Mutating a nanobody against a Sphingomonas DUF1871 family protein

The target was a DUF1871 family protein from Sphingomonas, or possibly one domain of it: MIPKLEAIKHLFLHEWDPIGVVEFPEAADEYDSYALRVFTALHSGATEQDIADYLTWLELDHMGLSVSSGRSEAIACKVIEIHASVPSA

The starting nanobody had the sequence: QVQLQESGGGLVQPGGSLRLSCAASGRTFRDRPASWFRQAPGKEREFVATAFASGKLVFYADSVQGRFTVSRDNAKNTVYLQMNSLKPEDTAVYYCAISGRHFNPSGYDYWGQGTQVTVSS

This is the structural model for those sequences.
């Protein structure tokens, strides 16, 4: 178990959740690959802006959604807080 | 306003390599994702690769994963596409594109003129 990665997974499922799967236990891993990608990118030095743009890109180009004003930025801010405060190992 | 100029295209044999460059002028390159797209004759333009603003987060289309590498040098306002193990299916005009604002529905506000890549014996 990697606490930082698990925190990002939890954030994506419970606070980001752009396609609304949190209420379906069988879809609890829906965003896990995106969380892993963000976790890896943070250790390579990705910025808050990179994370916000990535989330917006996923909503627009991957999921075919309309973008809610400010959601990607709010979630990226919390990702950076997790990165600063939660251990990797 | 951003102006984009691609270079580095040409004719190459299958299995060969090319490196494309996209030089950006104007003021907002460093804060935006930069992407490569390609369009073969009679086909729709398709996504190839993206380097997010810092260059630390990149993405590839499945068809090029493992063969192409996108990178950027923000000091030079330039994005690159290293294309290895080229196949005839990679023949296309390659375009670079830059997002202008965060929430553009098309995702990209600025496009270059394109550079031709031809992979043939």

The site comprised a helical surface of the target, including Arg37, Ala41, Asp50, Asp53, Tyr54 and Trp57, and the adjoining turn from Ser44 to Thr47. The nanobody, numbered here sequentially along its chain, met it mainly through CDR2, with further contacts from CDR1, CDR3 and framework residue Phe47. All structures were models, and all effects on binding were estimates that no experiment had tested. Each candidate carried one mutation and was compared with the current lead, initially the starting nanobody.

The first candidate had proline in place of Phe59, a CDR2 residue that lay against the target's Arg37 and Trp57. With this mutation, the candidate was predicted to outperform the starting nanobody, and it became the current lead. Proline kept those neighbors and also reached the target's Tyr54. Its compact ring may have fitted the aromatic surface more closely while restraining the backbone.

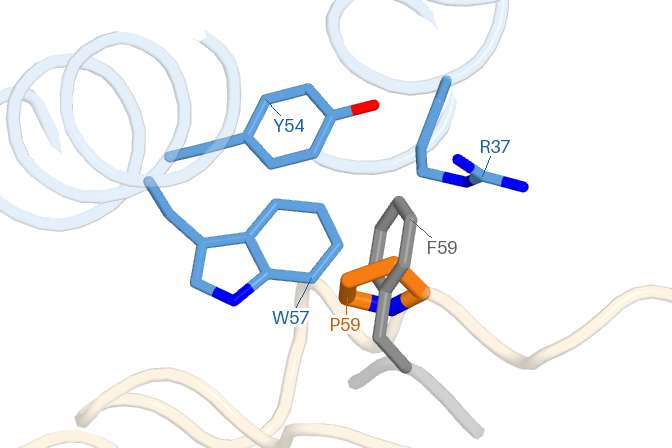
Proline in place of Phe59 near the target's Arg37, Tyr54 and Trp57, with the old side chain gray, the new one orange and target residues blue. Here and below, any dashes link polar atoms that lie close in one sampled model; only those that persist from model to model count as bonds in the text.

Next came histidine in place of Ser54 in CDR2, whose backbone and hydroxyl both formed hydrogen bonds with the target's Asp50. Swapped into the current lead, the mutation greatly impaired predicted binding. The model gave no reliable placement of the nanobody, so new contacts could not be assigned. An imidazole ring probably could not reproduce the short reach of a hydroxyl to the carboxylate.

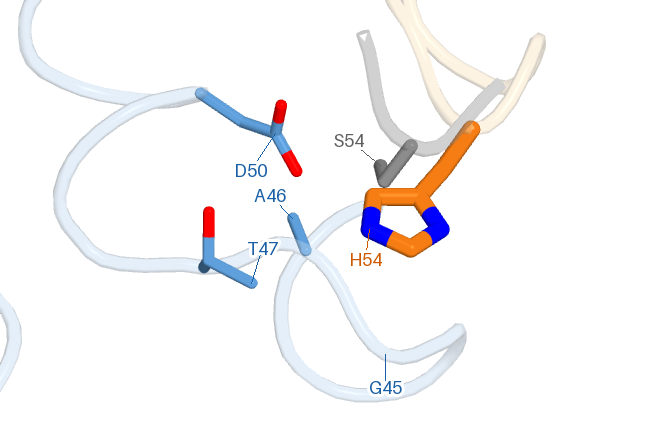
Histidine in place of Ser54, beside the target's Thr47 and Asp50.

Threonine was then put in place of Val58, a CDR2 residue with no consistent target contact in the current lead. Carrying threonine, the modeled complex appeared more stable, and this candidate became the current lead. The backbone at position 58 regained a hydrogen bond to the target's Arg37 that the starting nanobody had made. Threonine is shaped like valine but more polar, and it may have helped indirectly by settling the strand.

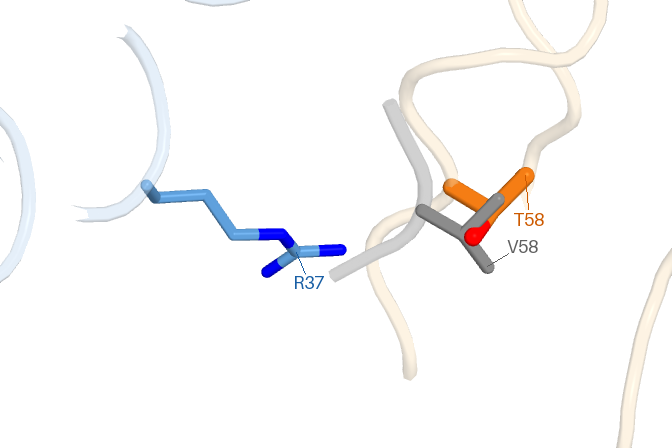
Threonine in place of Val58, near the target's Arg37.

Another candidate had proline in place of Ala53, whose backbone in CDR2 was hydrogen-bonded to the target's Asp50. Here the current lead was predicted to remain the better binder. Proline only grazed the target's Asp50 and Asp53. The nanobody's Pro33 gained contact with Asp53, but Thr58 lost its bond to Arg37 and Pro105 left the target's Leu60. Proline has no amide hydrogen to donate, and in this setting the accompanying shifts may have added to the cost.

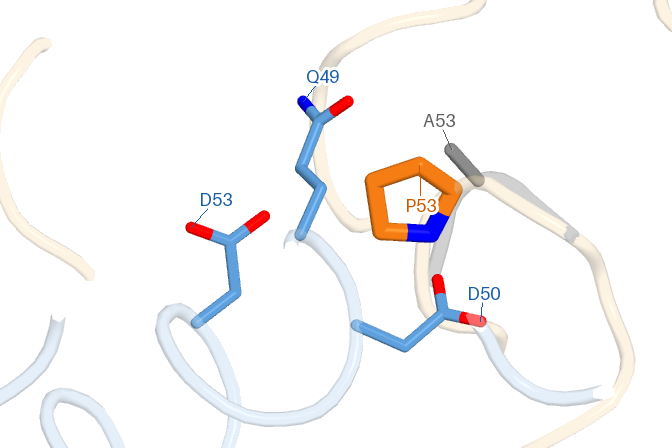
Proline in place of Ala53, near the target's Gln49, Asp50 and Asp53.

In CDR1, glutamine was tested in place of Pro33, which only brushed the target's Asp53. The exchange sharply weakened predicted binding. Glutamine found no lasting partner, and the nanobody's Phe103 lost contact with the target's Trp57. So light an original contact hardly explained the result, which suggested that proline helped to shape the binding loops.

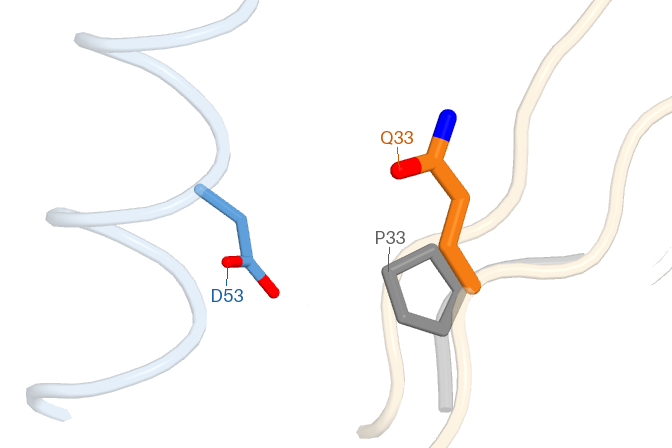
Glutamine in place of Pro33, near the target's Asp53.

Alanine in place of Ser54 removed the hydroxyl that bonded to the target's Asp50. The resulting complex appeared far less stable in the model than that of the current lead. The backbone hydrogen bond survived, and only the side-chain bond was lost. Since alanine added no bulk, the hydroxyl itself was probably what mattered, a reading that also fitted the histidine result.

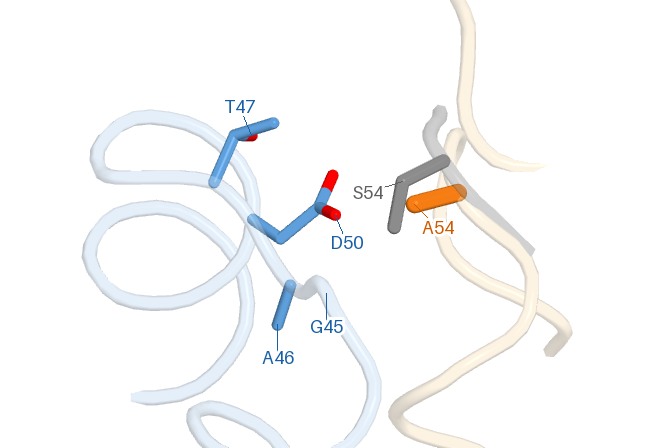
Alanine in place of Ser54, beside the target's Thr47 and Asp50.

The next candidate had histidine in place of Ala53, the residue whose backbone also bonded to the target's Asp50. The current lead was expected to bind better than this candidate. Histidine preserved that bond, formed another with the target's Thr47, and rested against Thr47 and Gln49, while the nanobody's Thr58 lost its bond to Arg37. Accommodating the ring may have displaced CDR2 enough to outweigh the added contacts.

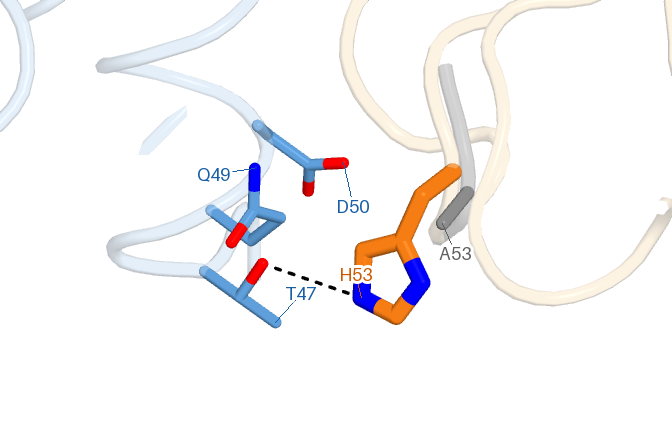
Histidine in place of Ala53, among the target's Thr47, Gln49 and Asp50.

In CDR3, aspartate was introduced in place of Pro105, which lay on the target's Trp57, Leu60 and Asp61. The mutation left predicted binding about the same, and it was not kept. Aspartate made no persistent contact, the nanobody's Phe103 left the target's Thr56 and Trp57, and Thr58 lost its bond to Arg37, although Pro33 gained contact with Asp53. That so much could be lost without clear cost suggested that these CDR3 contacts were peripheral.

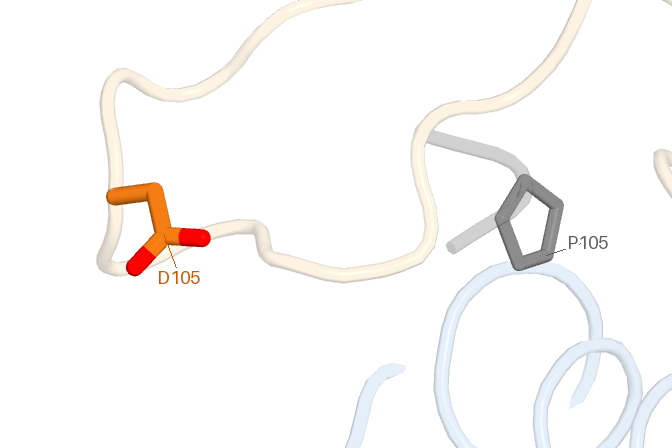
Aspartate in place of Pro105, with the earlier nanobody laid onto the new pose and no target residue close enough to be drawn.

Histidine was next placed in CDR2 in place of Phe52, whose ring nestled among the target's Asp50, Asp53, Tyr54 and Trp57. With histidine, the computed complex appeared much less stable, and no dependable binding arrangement emerged. Although also aromatic, histidine is smaller and more polar, and it probably made a poor partner for the target's tyrosine and tryptophan rings.

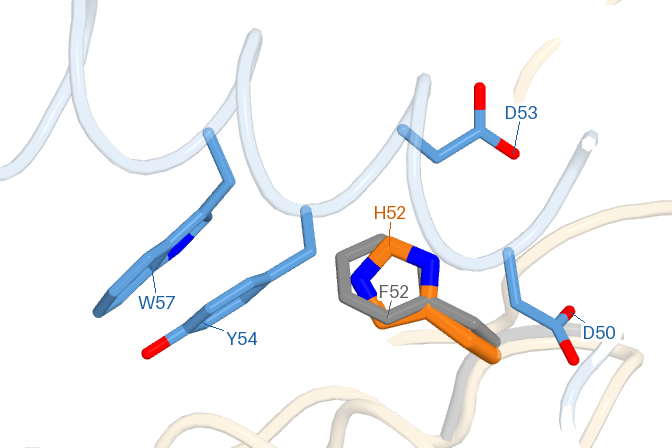
Histidine in place of Phe52, laid onto the earlier pose among the target's Asp50, Asp53, Tyr54 and Trp57.

A further candidate had tyrosine in place of Thr58, which met the target's Arg37 through its backbone. The current lead was predicted to be by far the better binder. The candidate could not be positioned with confidence, leaving the cause uncertain. Valine and threonine are both small and branched at the beta carbon, so a large ring may have disturbed the local structure that they supported.

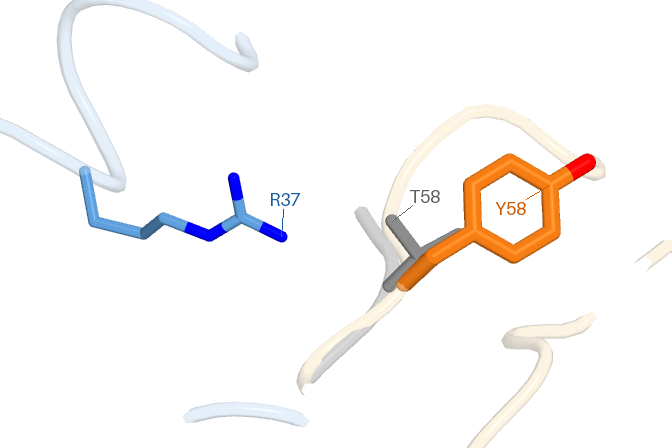
Tyrosine in place of Thr58, near the target's Arg37.

Asparagine in place of Phe52 put a small amide where the ring had touched the target's Asp50, Asp53, Tyr54 and Trp57. In the current lead, this substitution severely impaired predicted binding. Again the model found no trustworthy pose. An amide can form hydrogen bonds with aspartates, but it presumably could not replace the broad nonpolar face of phenylalanine.

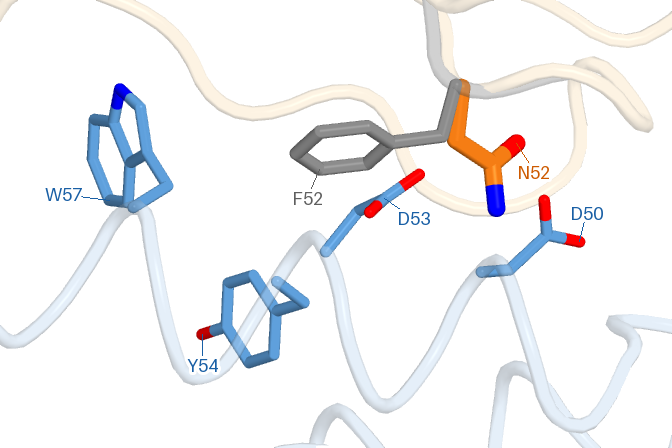
Asparagine in place of Phe52, laid onto the earlier pose among the target's Asp50, Asp53, Tyr54 and Trp57.

Alanine was then tried in place of Lys56, a CDR2 residue that ran along the target's Ser44, Gly45 and Ala46. The modeled complex appeared about as stable as before, and the current lead was retained. Alanine still touched Ser44 and Ala46. Neither the charge nor the length of lysine seemed to contribute much at this uncharged turn.

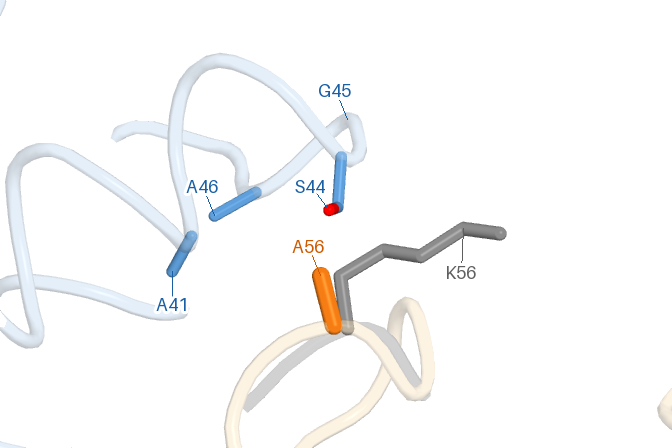
Alanine in place of Lys56, beside the target's Ser44, Gly45 and Ala46.

The neighboring position received tyrosine in place of Leu57, which sat among the target's Arg37, Ala41, Asp50 and Tyr54. The current lead was expected to outperform this candidate by a wide margin. No convincing pose was obtained. The long, rigid phenol was probably too large for the space that leucine had occupied.

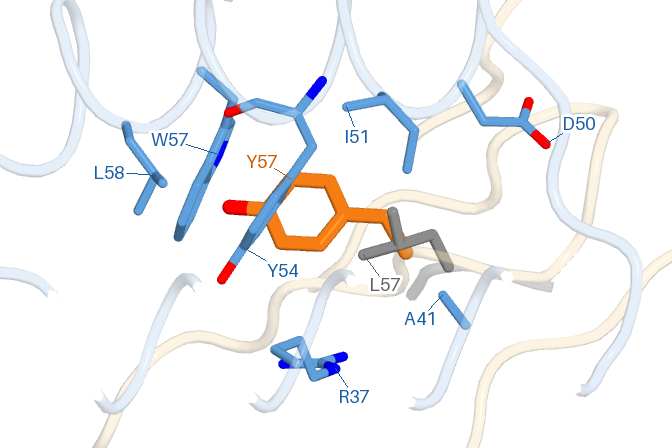
Tyrosine in place of Leu57, laid onto the earlier pose near the target's Arg37, Ala41, Asp50 and Tyr54.

Valine in place of Leu57 offered a shorter side chain to the same hollow between the target's Arg37, Ala41, Asp50 and Tyr54. This mutation greatly reduced predicted binding, and the nanobody's position was again unresolved. Valine is nonpolar but branches nearer the backbone, and may have left the hollow unfilled. Together with tyrosine, it pointed to a need for leucine's particular size and shape.

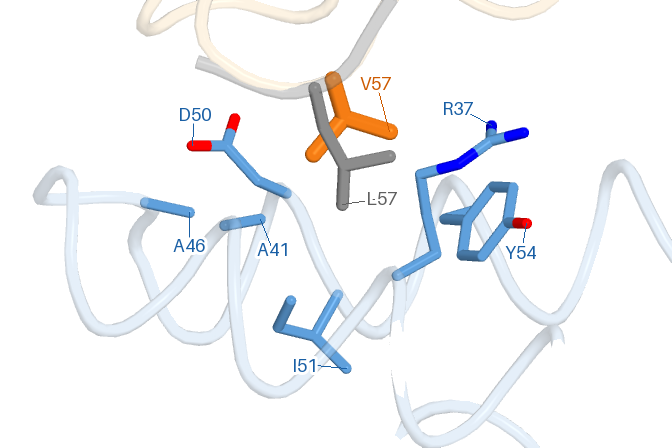
Valine in place of Leu57, near the target's Arg37, Ala41, Asp50 and Tyr54.

At the start of CDR2, isoleucine was put in place of Thr50, which had no regular contact with the target. Carrying isoleucine, the complex appeared more stable in the model, and the candidate became the current lead. Isoleucine packed against the target's Trp57. The nanobody's Pro33 and Pro59 gained contact with Asp53 and Arg37, respectively, while Thr58 lost its bond to Arg37. The larger nonpolar side chain probably covered more of the indole ring, and the lost bond was evidently dispensable here.

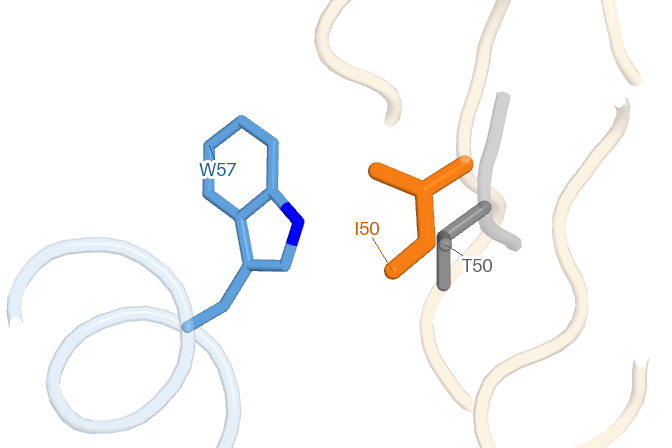
Isoleucine in place of Thr50, beside the target's Trp57.

On this new background, threonine was tested in place of Phe52, which still contacted the target's Asp50, Asp53, Tyr54 and Trp57. The current lead was predicted to remain much the better binder. Threonine touched only Asp50, to which it formed a hydrogen bond. Nearby, the nanobody's Lys56 bonded to the backbone of Ser44 and Leu57 reached Asp50 and Ile51, while Lys56 left Gly45 and Pro59 left Arg37. The new contacts apparently could not make up for the missing phenyl ring.

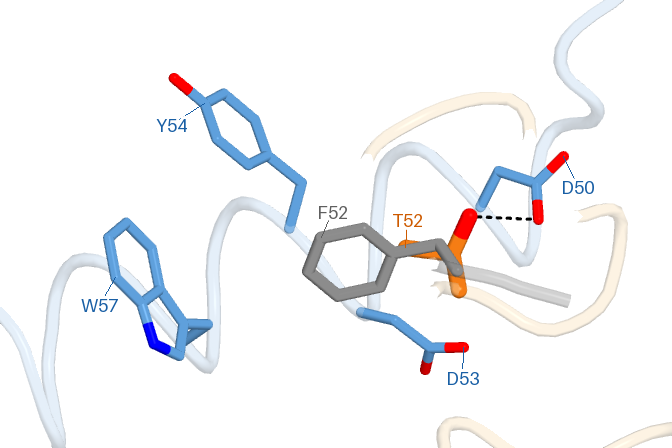
Threonine in place of Phe52, among the target's Asp50, Asp53, Tyr54 and Trp57.

Proline in place of Ala53 was also revisited with Ile50 present, alanine's backbone still being bonded to the target's Asp50. This time the mutation made little difference to predicted binding, and it was not adopted. Proline lost the hydrogen bond but packed against Asp50, which it had previously only grazed. That closer fit may have offset the loss, so the effect of the mutation seemed to depend on its background.

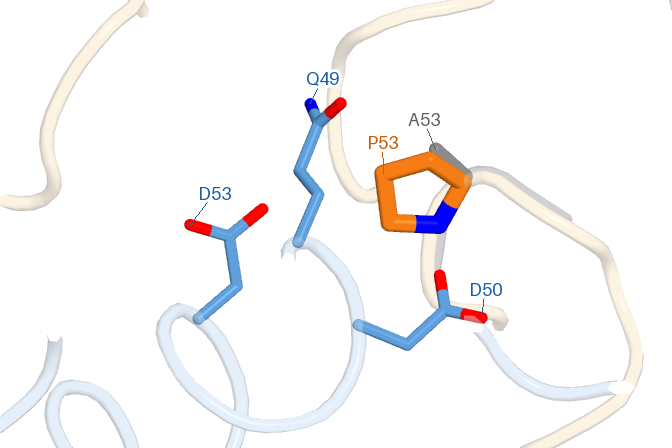
Proline in place of Ala53 in the Ile50 nanobody, near the target's Gln49, Asp50 and Asp53.

The best design overall combined isoleucine in place of Thr50, threonine in place of Val58 and proline in place of Phe59. It was predicted to bind far better than the starting nanobody, although its interface was modeled with only moderate confidence.

Its sequence was: QVQLQESGGGLVQPGGSLRLSCAASGRTFRDRPASWFRQAPGKEREFVAIAFASGKLTPYADSVQGRFTVSRDNAKNTVYLQMNSLKPEDTAVYYCAISGRHFNPSGYDYWGQGTQVTVSS

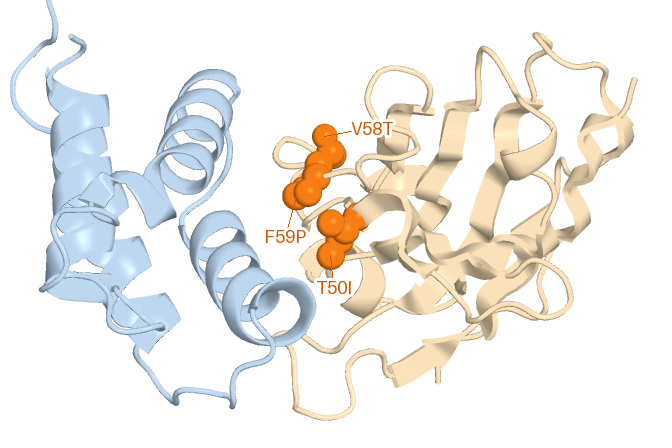
The whole final complex, with the target pale blue, the nanobody pale orange and the side chains that differ from the start shown as orange spheres.

Against this target, the predictions favored a closely fitted CDR2 that covered the target's Tyr54 and Trp57 with nonpolar groups and offered hydrogen bonds to its Asp50. In the nanobody, that meant a large hydrophobic ring at position 52, leucine at 57, isoleucine at 50 and a compact proline at 59. It also meant a serine hydroxyl at 54, with a small residue at 53, preferably alanine. Threonine at 58 and proline at 33 were favored, probably for structural reasons, whereas positions 56 and 105 tolerated the replacements tried. The changes to avoid, by these predictions, were smaller polar residues at 52, loss of the hydroxyl at 54, bulky rings at 53 or 58, glutamine at 33, and either enlarging or shortening the side chain at 57.